# Designing a nanobody against tRNA 2-thiouridine synthesizing protein A

The starting design is a nanobody modelled against the strands and N-terminal segment of its target, tRNA 2-thiouridine synthesizing protein A. CDR2 covers a largely hydrophobic patch, CDR1 and CDR3 reach more polar surroundings, and the framework touches the acidic N-terminus.

Target sequence: MDETSVTEVDVRGLRCPLPALRTLKALRRAPAGGVLNVLADDPLARIDVPNAAREAGAELLAIRPEGAGLSFLIRSAGPNSDPRA

Starting nanobody: QVQLQESGGGLVQPGGSLRLSCAASGFTIDDYFMRWYRQAPGEEREFVAFIFSAVNLTNYADSVKGRFTISRDNGKNTLYLQMNSLKPEDTAVYFCVAGRTLRNRSWGQGTQVTVSS

Modelled complex:
């Protein structure tokens, strides 16, 4: 069992479309209610990662500065969730 | 300069309670992933409890669920672990751990908890 119920997805150094694709993949594998901490420094990630969260039906909880990039906190809706409302 | 100072450890009988404290400086605990780990002699460090106050998230190791409660006091910038119904197998050095990310971890020096008759 994940000791923190948080999964870190480190996509720093990657550029569109990889941060979004990795985020979506991780969200679809996460249990319902699980939280991802996505680390990204692509300038487009502020748009792309939230869009991936929306596509997965997940909840964007916060965006935080982290080094030269951003940390995105996202709560998963679970593997069988509807990716769109 | 994340600084962590644990206190509150000691000797307690089985079934007893202790509250551990971790005074933090150099950062605000609500902004960090905060954890308690423990290490028994000859064992690897084991996760105990986790709190990330920014999104009201907590989690516990299965072995302590229902007995331990992680909390914090933002006014004192202090993390707590309330340990109830203590068992001999809870004997360990308990560490406060702080990180801005899950992989970035700063450790305290630890406080000894001994549960023995």
């Amino acid at each position: 069992m994940d000791e923190t119920s948080v999964t870190e997805v480190d996509v720093r150094g990657l550029r569109c479309p990889l941060p979004a694709l990795r985020t979506l993949k991780a969200l679809r594998r996460a249990p319902a209610g699980g939280v991802l901490n996505v680390l990204a420094d692509d300038p487009l990630a502020r748009i792309d990662v939230p869009n991936a969260a929306r596509e997965a039906g997940a909840e964007l909880l916060a965006i935080r500065p982290e080094g030269a990039g951003l940390s995105f906190l996202i709560r998963s809706a679970g593997p069988n969730s509807d990716p769109r409302a | 300069q994340v600084q962590l100072q644990e206190s509150g450890g000691g000797l307690v009988q089985p079934g007893g309670s202790l509250r551990l404290s971790c005074a933090a400086s150099g950062f605000t605990i609500d902004d960090y992933f905060m954890r308690w780990y423990r290490q028994a002699p000859g064992e690897e460090r084991e996760f105990v409890a986790f709190i990330f106050s920014a999104v009201n998230l907590t989690n516990y190791a299965d072995s302590v669920k229902g007995r331990f409660t992680i909390s914090r006091d933002n006014g004192k910038n202090t993390l707590y672990l309330q340990m109830n119904s203590l068992k001999p197998e809870d004997t360990a050095v308990y560490f406060c751990v702080a990180g801005r990310t899950l992989r970035n971890r700063s450790w305290g020096q630890g406080t000894q908890v001994t549960v023995s008759s």

All structures and substitution effects here are computational predictions, not measurements. Residues are numbered sequentially along each chain, without an antibody numbering scheme. Each trial alters the parent, the best nanobody so far, and is compared with it.

1. What does Leu102Lys do in CDR3? Predicted binding is essentially unchanged, so the parent stays. Lysine keeps the backbone hydrogen bond to target Glu8 but gives up leucine's packing against Val6, Thr7 and Glu8. Binder Tyr37 and Phe50 also lose contacts with target Glu3 and Thr4, respectively. The backbone bond may matter more here than the packing.

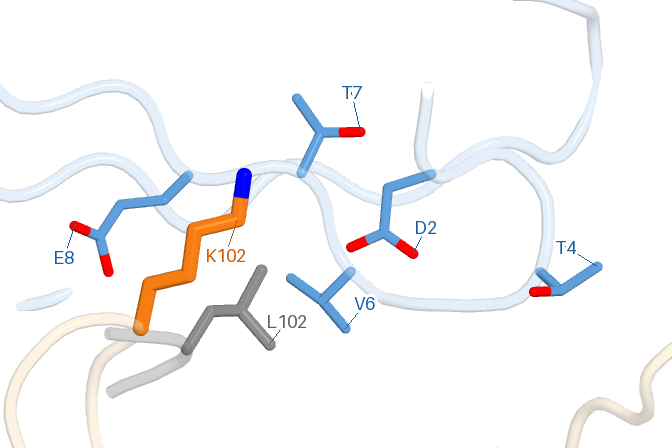
Leu102Lys near target Val6, Thr7 and Glu8, with the old side chain gray, the new one orange and target residues blue. Only one of the repeated predictions is pictured each time, with dashes for its possible hydrogen bonds; some don't hold up in repeat predictions, and the text doesn't count them.

2. How does Asn59Gln fare in CDR2? It is predicted to weaken binding and is dropped. Asparagine hydrogen-bonds to the backbone of target Asp2 and Glu3 and rests against Thr4. The longer amide may not fit this parent's arrangement, but the variant cannot be placed reliably enough to tell.

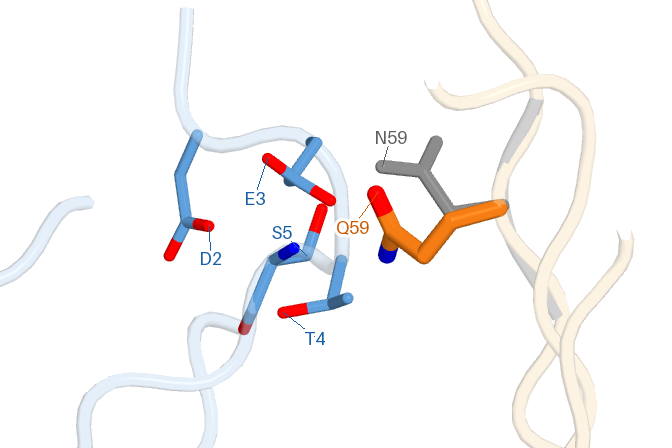
Asn59Gln overlaid on the parent's pose, beside target Asp2, Glu3, Thr4 and Ser5.

3. What follows from Arg100Tyr in CDR3? Predicted binding is reduced, and arginine stays. Although close to the like-charged target Arg64, it forms a salt bridge with Glu66 and a hydrogen bond to the Pro65 backbone. The variant's pose is uncertain, but neutral tyrosine cannot supply that bridge.

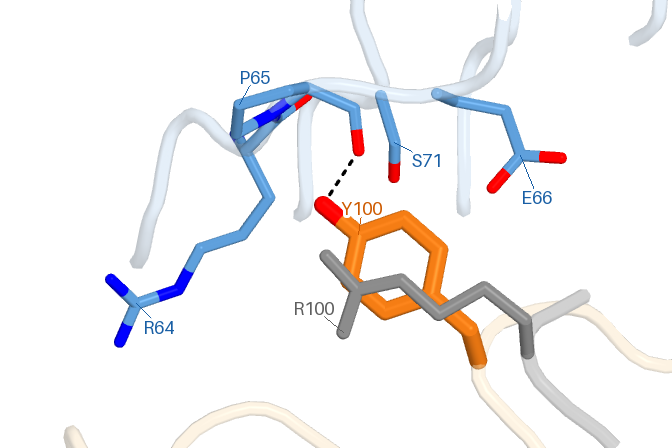
Arg100Tyr with target Arg64, Pro65 and Glu66.

4. What if Phe33Met in CDR1 joins Ala54Leu, Leu57Met and Asn59Gln in CDR2? Predicted binding is improved, and all four enter the parent. Position 33 shifts from target Asn37 to Val6. Leu54 reaches target Arg64 and Leu73, where alanine had no consistent contact, and Met57 adds target Ser5 and Val6 to the existing Val35 contact. Gln59 still lies against target Thr4 but bonds to the backbone of Ser5 instead of Asp2 and Glu3.

Elsewhere, binder Val55 and Arg100 gain backbone hydrogen bonds to target Arg75 and Asn37, respectively, while binder Leu102 leaves target Val6. Broader hydrophobic coverage may explain the gain, though no single substitution can be credited. Notice that a change unfavorable alone can belong to a favorable set.

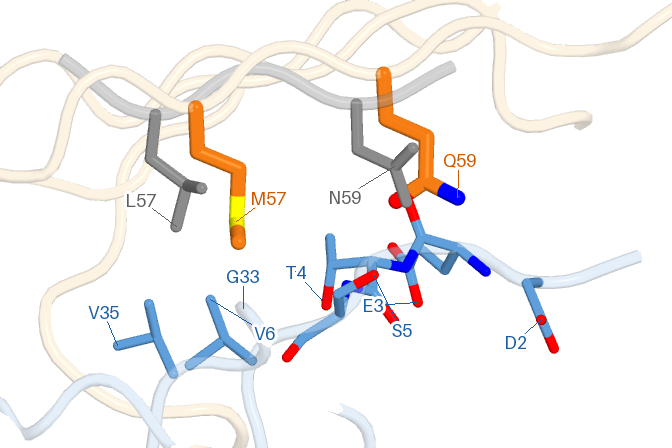
Asn59Gln and Leu57Met with target Asp2 through Val6 and Val35.

5. What does Leu102Lys do in this new parent? It is predicted to strengthen binding and is kept. Both residues lie against target Glu8 and make a backbone hydrogen bond to it, so the contacts alone do not explain the gain. Plausibly, leucine now has less packing to lose, while lysine's charge suits the acidic neighborhood.

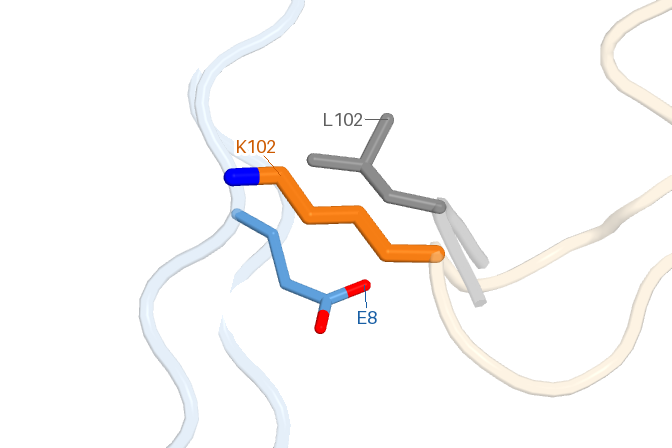
Leu102Lys beside target Glu8.

6. Does Arg103Ser in CDR3 make a difference? Predicted binding is about the same, and the substitution is not adopted. Neither side chain holds a steady contact with the target in this setting, which fits the neutral result.

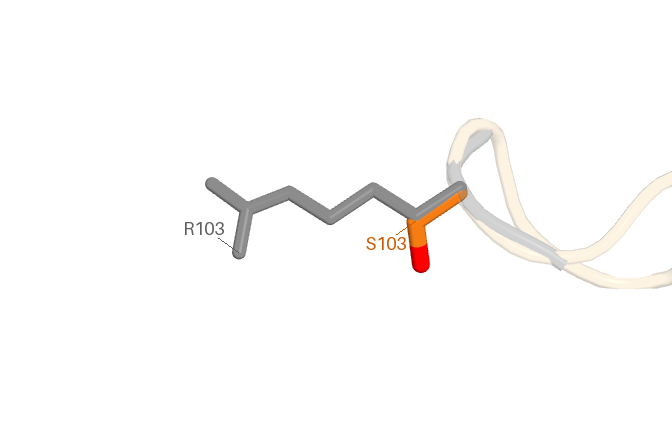
Arg103Ser, with no target residue near enough to draw.

7. What comes of Arg35Phe in CDR1? Predicted binding is improved, so phenylalanine is carried forward. A salt bridge to target Asp2 gives way to a glancing touch on Thr4. That exchange does not account for the improvement, but it suggests that some salt bridges are dispensable.

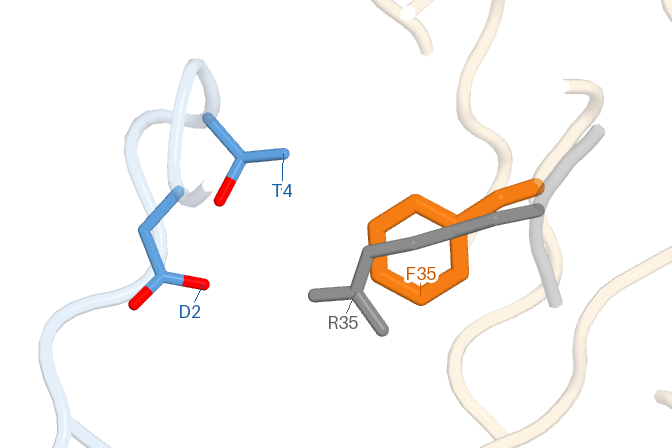
Arg35Phe near target Asp2 and Thr4.

8. How does the design respond to Phe50Asn in CDR2? Predicted binding is greatly reduced, and the parent stands. The ring sits against target Thr4 and Val6, whereas the variant has no dependable pose. A small polar amide probably cannot replace that nonpolar cover.

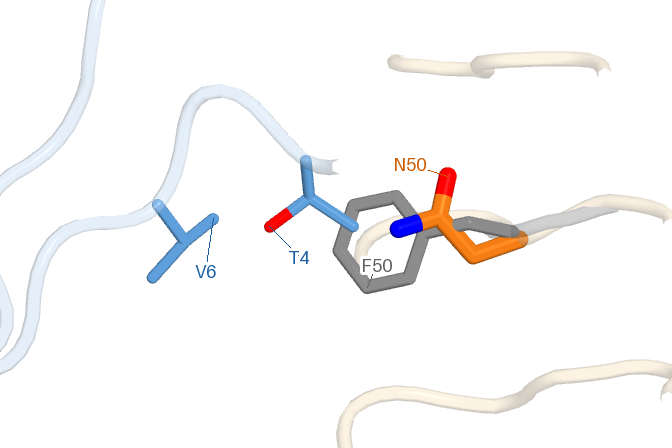
Phe50Asn superimposed on the parent's pose, with target Thr4 and Val6.

9. What about Arg100Leu in CDR3? It is predicted to weaken binding sharply and is discarded. Arginine now lies against target Arg64 and makes a backbone hydrogen bond to Asn37, alongside its bonds to Pro65 and Glu66. The variant's placement is uncertain, but leucine's side chain offers neither charge nor hydrogen bonds, a likely cost.

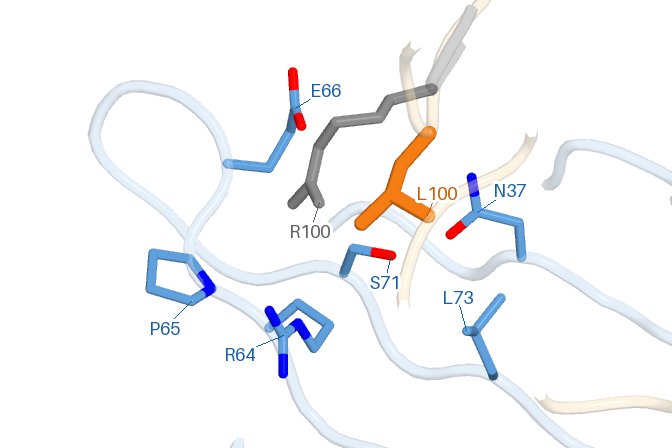
Arg100Leu among target Asn37, Arg64, Pro65 and Glu66.

10. What happens with Met57Trp in CDR2 plus Arg100Tyr in CDR3? Predicted binding is much reduced, and neither is kept. No reliable pose emerges. Tyrosine removes the charge that pairs with target Glu66, and bulky tryptophan may fit poorly where methionine lies across Ser5, Val6 and Val35. Their separate effects are unknown.

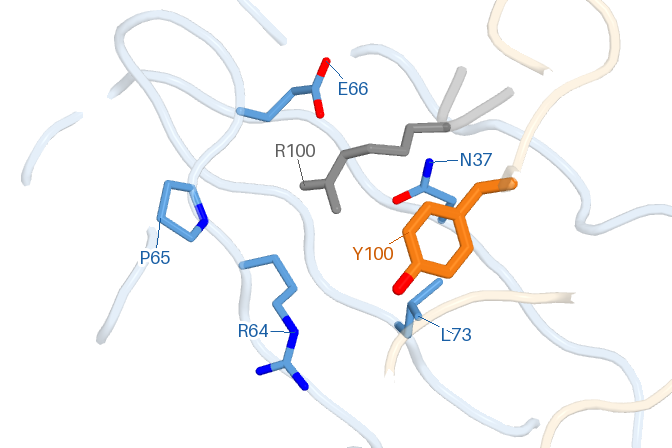
Arg100Tyr with target Asn37, Arg64, Pro65 and Glu66.

11. And Phe52Asp in CDR2 together with Arg100Leu in CDR3? The pair is predicted to weaken binding greatly and is set aside. Phenylalanine contacts target Leu73, a nonpolar partner unlikely to suit aspartate. However, the variant cannot be confidently positioned, and Arg100Leu was very costly alone, so aspartate's share is unclear.

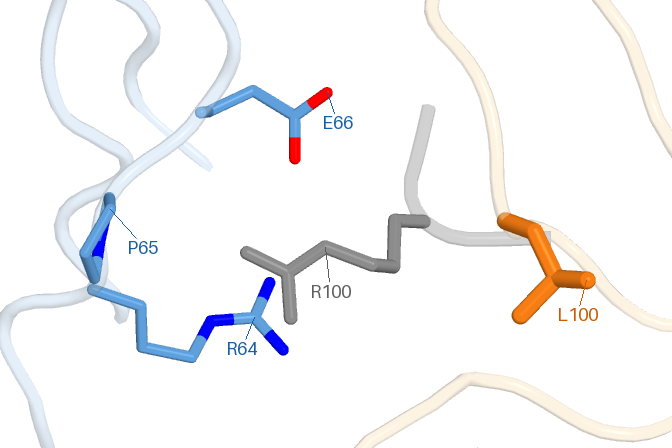
Arg100Leu laid over the parent's pose, near target Arg64, Pro65 and Glu66.

12. What do Leu54Ile and Met57Leu do to CDR2? They leave predicted binding roughly unchanged, so the parent remains. Ile54 keeps target Leu73 but loses Arg64, and Leu57 only grazes the Ser5, Val6 and Val35 surface that methionine covered. Binder Arg105 also loses a salt bridge to target Asp2. These positions appear to tolerate similar hydrophobic residues despite the thinner contacts.

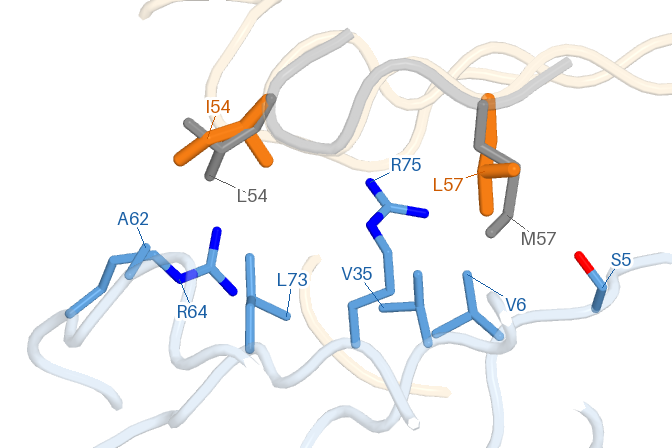
Met57Leu and Leu54Ile with target Ser5, Val6, Val35, Arg64 and Leu73.

13. How does Thr58Ile in CDR2 fare alongside Arg103Ser in CDR3? Together they are predicted to strengthen binding, and both are kept. Position 58 has no persistent target contact before or after. In the current parent, Arg103 forms a salt bridge with target Asp10 but sits near Arg12, while serine engages neither. Relief of repulsion or an indirect effect of isoleucine could contribute, but this trial cannot separate them.

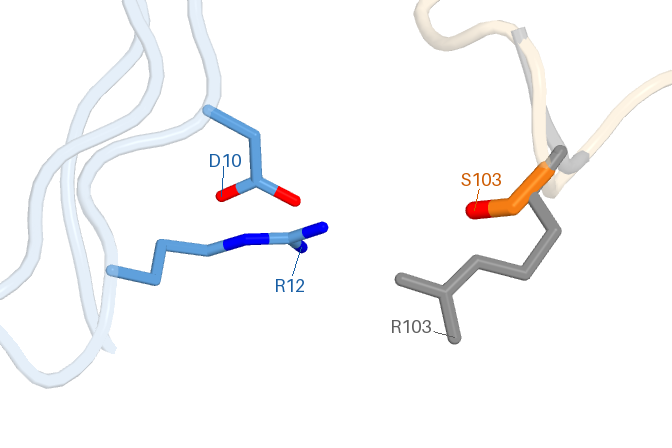
Arg103Ser near target Asp10 and Arg12.

14. What results from Lys102Pro and Ser103Arg in CDR3? Predicted binding is sharply reduced, and both are dropped. Proline still touches target Glu8 but loses lysine's backbone hydrogen bond. Arg103, unlike serine, forms a salt bridge with target Glu8 and approaches the positive Arg12. Proline's lack of a backbone NH is a plausible cause, though repulsion may add to it.

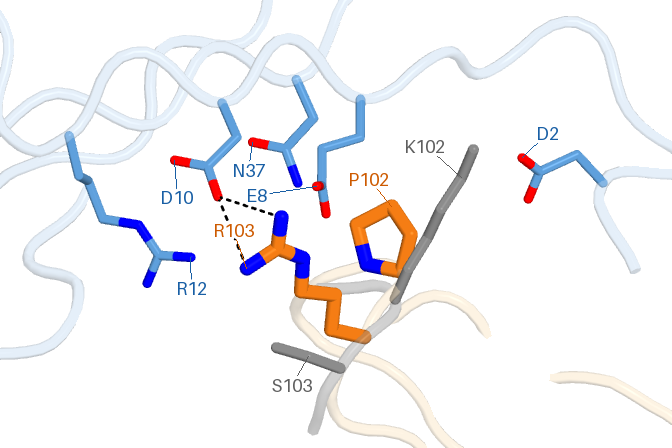
Lys102Pro and Ser103Arg with target Glu8, Asp10 and Arg12.

15. What is the effect of Phe52Leu in CDR2? It is predicted to weaken binding, so phenylalanine stays. Leucine loses the ring's contact with target Leu73 and only brushes Val6. Target Arg64 loses its packing with binder Leu54, although it gains a salt bridge to binder Asp31. Size and shape seem to matter here beyond hydrophobicity.

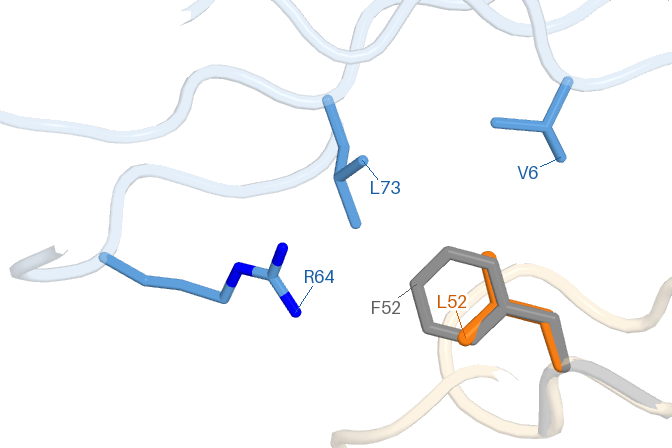
Phe52Leu with target Val6, Arg64 and Leu73.

16. Where do Gln59Leu in CDR2 and Arg100Gln in CDR3 lead? Predicted binding is greatly reduced, and the parent is retained. Leu59 keeps target Thr4 but loses the packing and hydrogen bonds with Ser5. Gln100 keeps target Asn37 and Arg64 but loses Pro65 and Glu66. Packing also shifts, with gains at binder Phe35 and Phe52 and losses at Phe50, Leu54 and Val55. The missing polar bonds probably matter, though neither substitution is isolated.

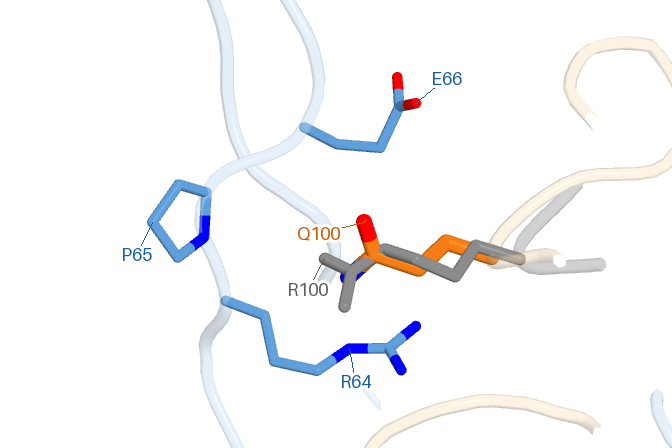
Arg100Gln beside target Arg64, Pro65 and Glu66.

The best design is the one from trial 13, with predicted binding greatly improved over the start. It carries Phe33Met, Arg35Phe, Ala54Leu, Leu57Met, Thr58Ile, Asn59Gln, Leu102Lys and Arg103Ser.

Final nanobody: QVQLQESGGGLVQPGGSLRLSCAASGFTIDDYMMFWYRQAPGEEREFVAFIFSLVNMIQYADSVKGRFTISRDNGKNTLYLQMNSLKPEDTAVYFCVAGRTKSNRSWGQGTQVTVSS

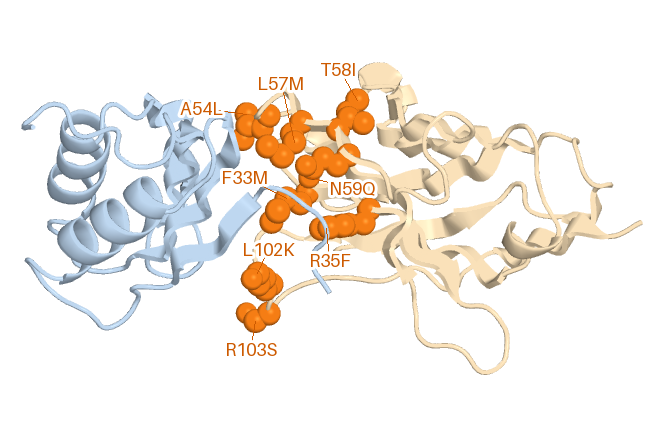
The final complex, with the target pale blue, the binder pale orange and side chains that differ from the start as orange spheres.

The predictions favor a binder that covers target Val6, Val35, Leu61 and Leu73 with nonpolar side chains: aromatic rings at binder positions 50 and 52, supported by Met33, Val55 and medium-sized hydrophobic residues at 54 and 57. Around that patch, they favor Arg100 reaching target Pro65 and Glu66, and a residue at 102 that keeps the backbone hydrogen bond to target Glu8. With the accompanying CDR1 and CDR2 substitutions, lysine is preferred at 102 and Gln59 bonds to target Ser5. Phe35 and the Ile58 and Ser103 pair are also favored, for less evident reasons. The changes to avoid, by these predictions, are replacing Arg100 with a neutral residue, exchanging Phe50 or Phe52 for smaller side chains and, probably, placing proline at 102.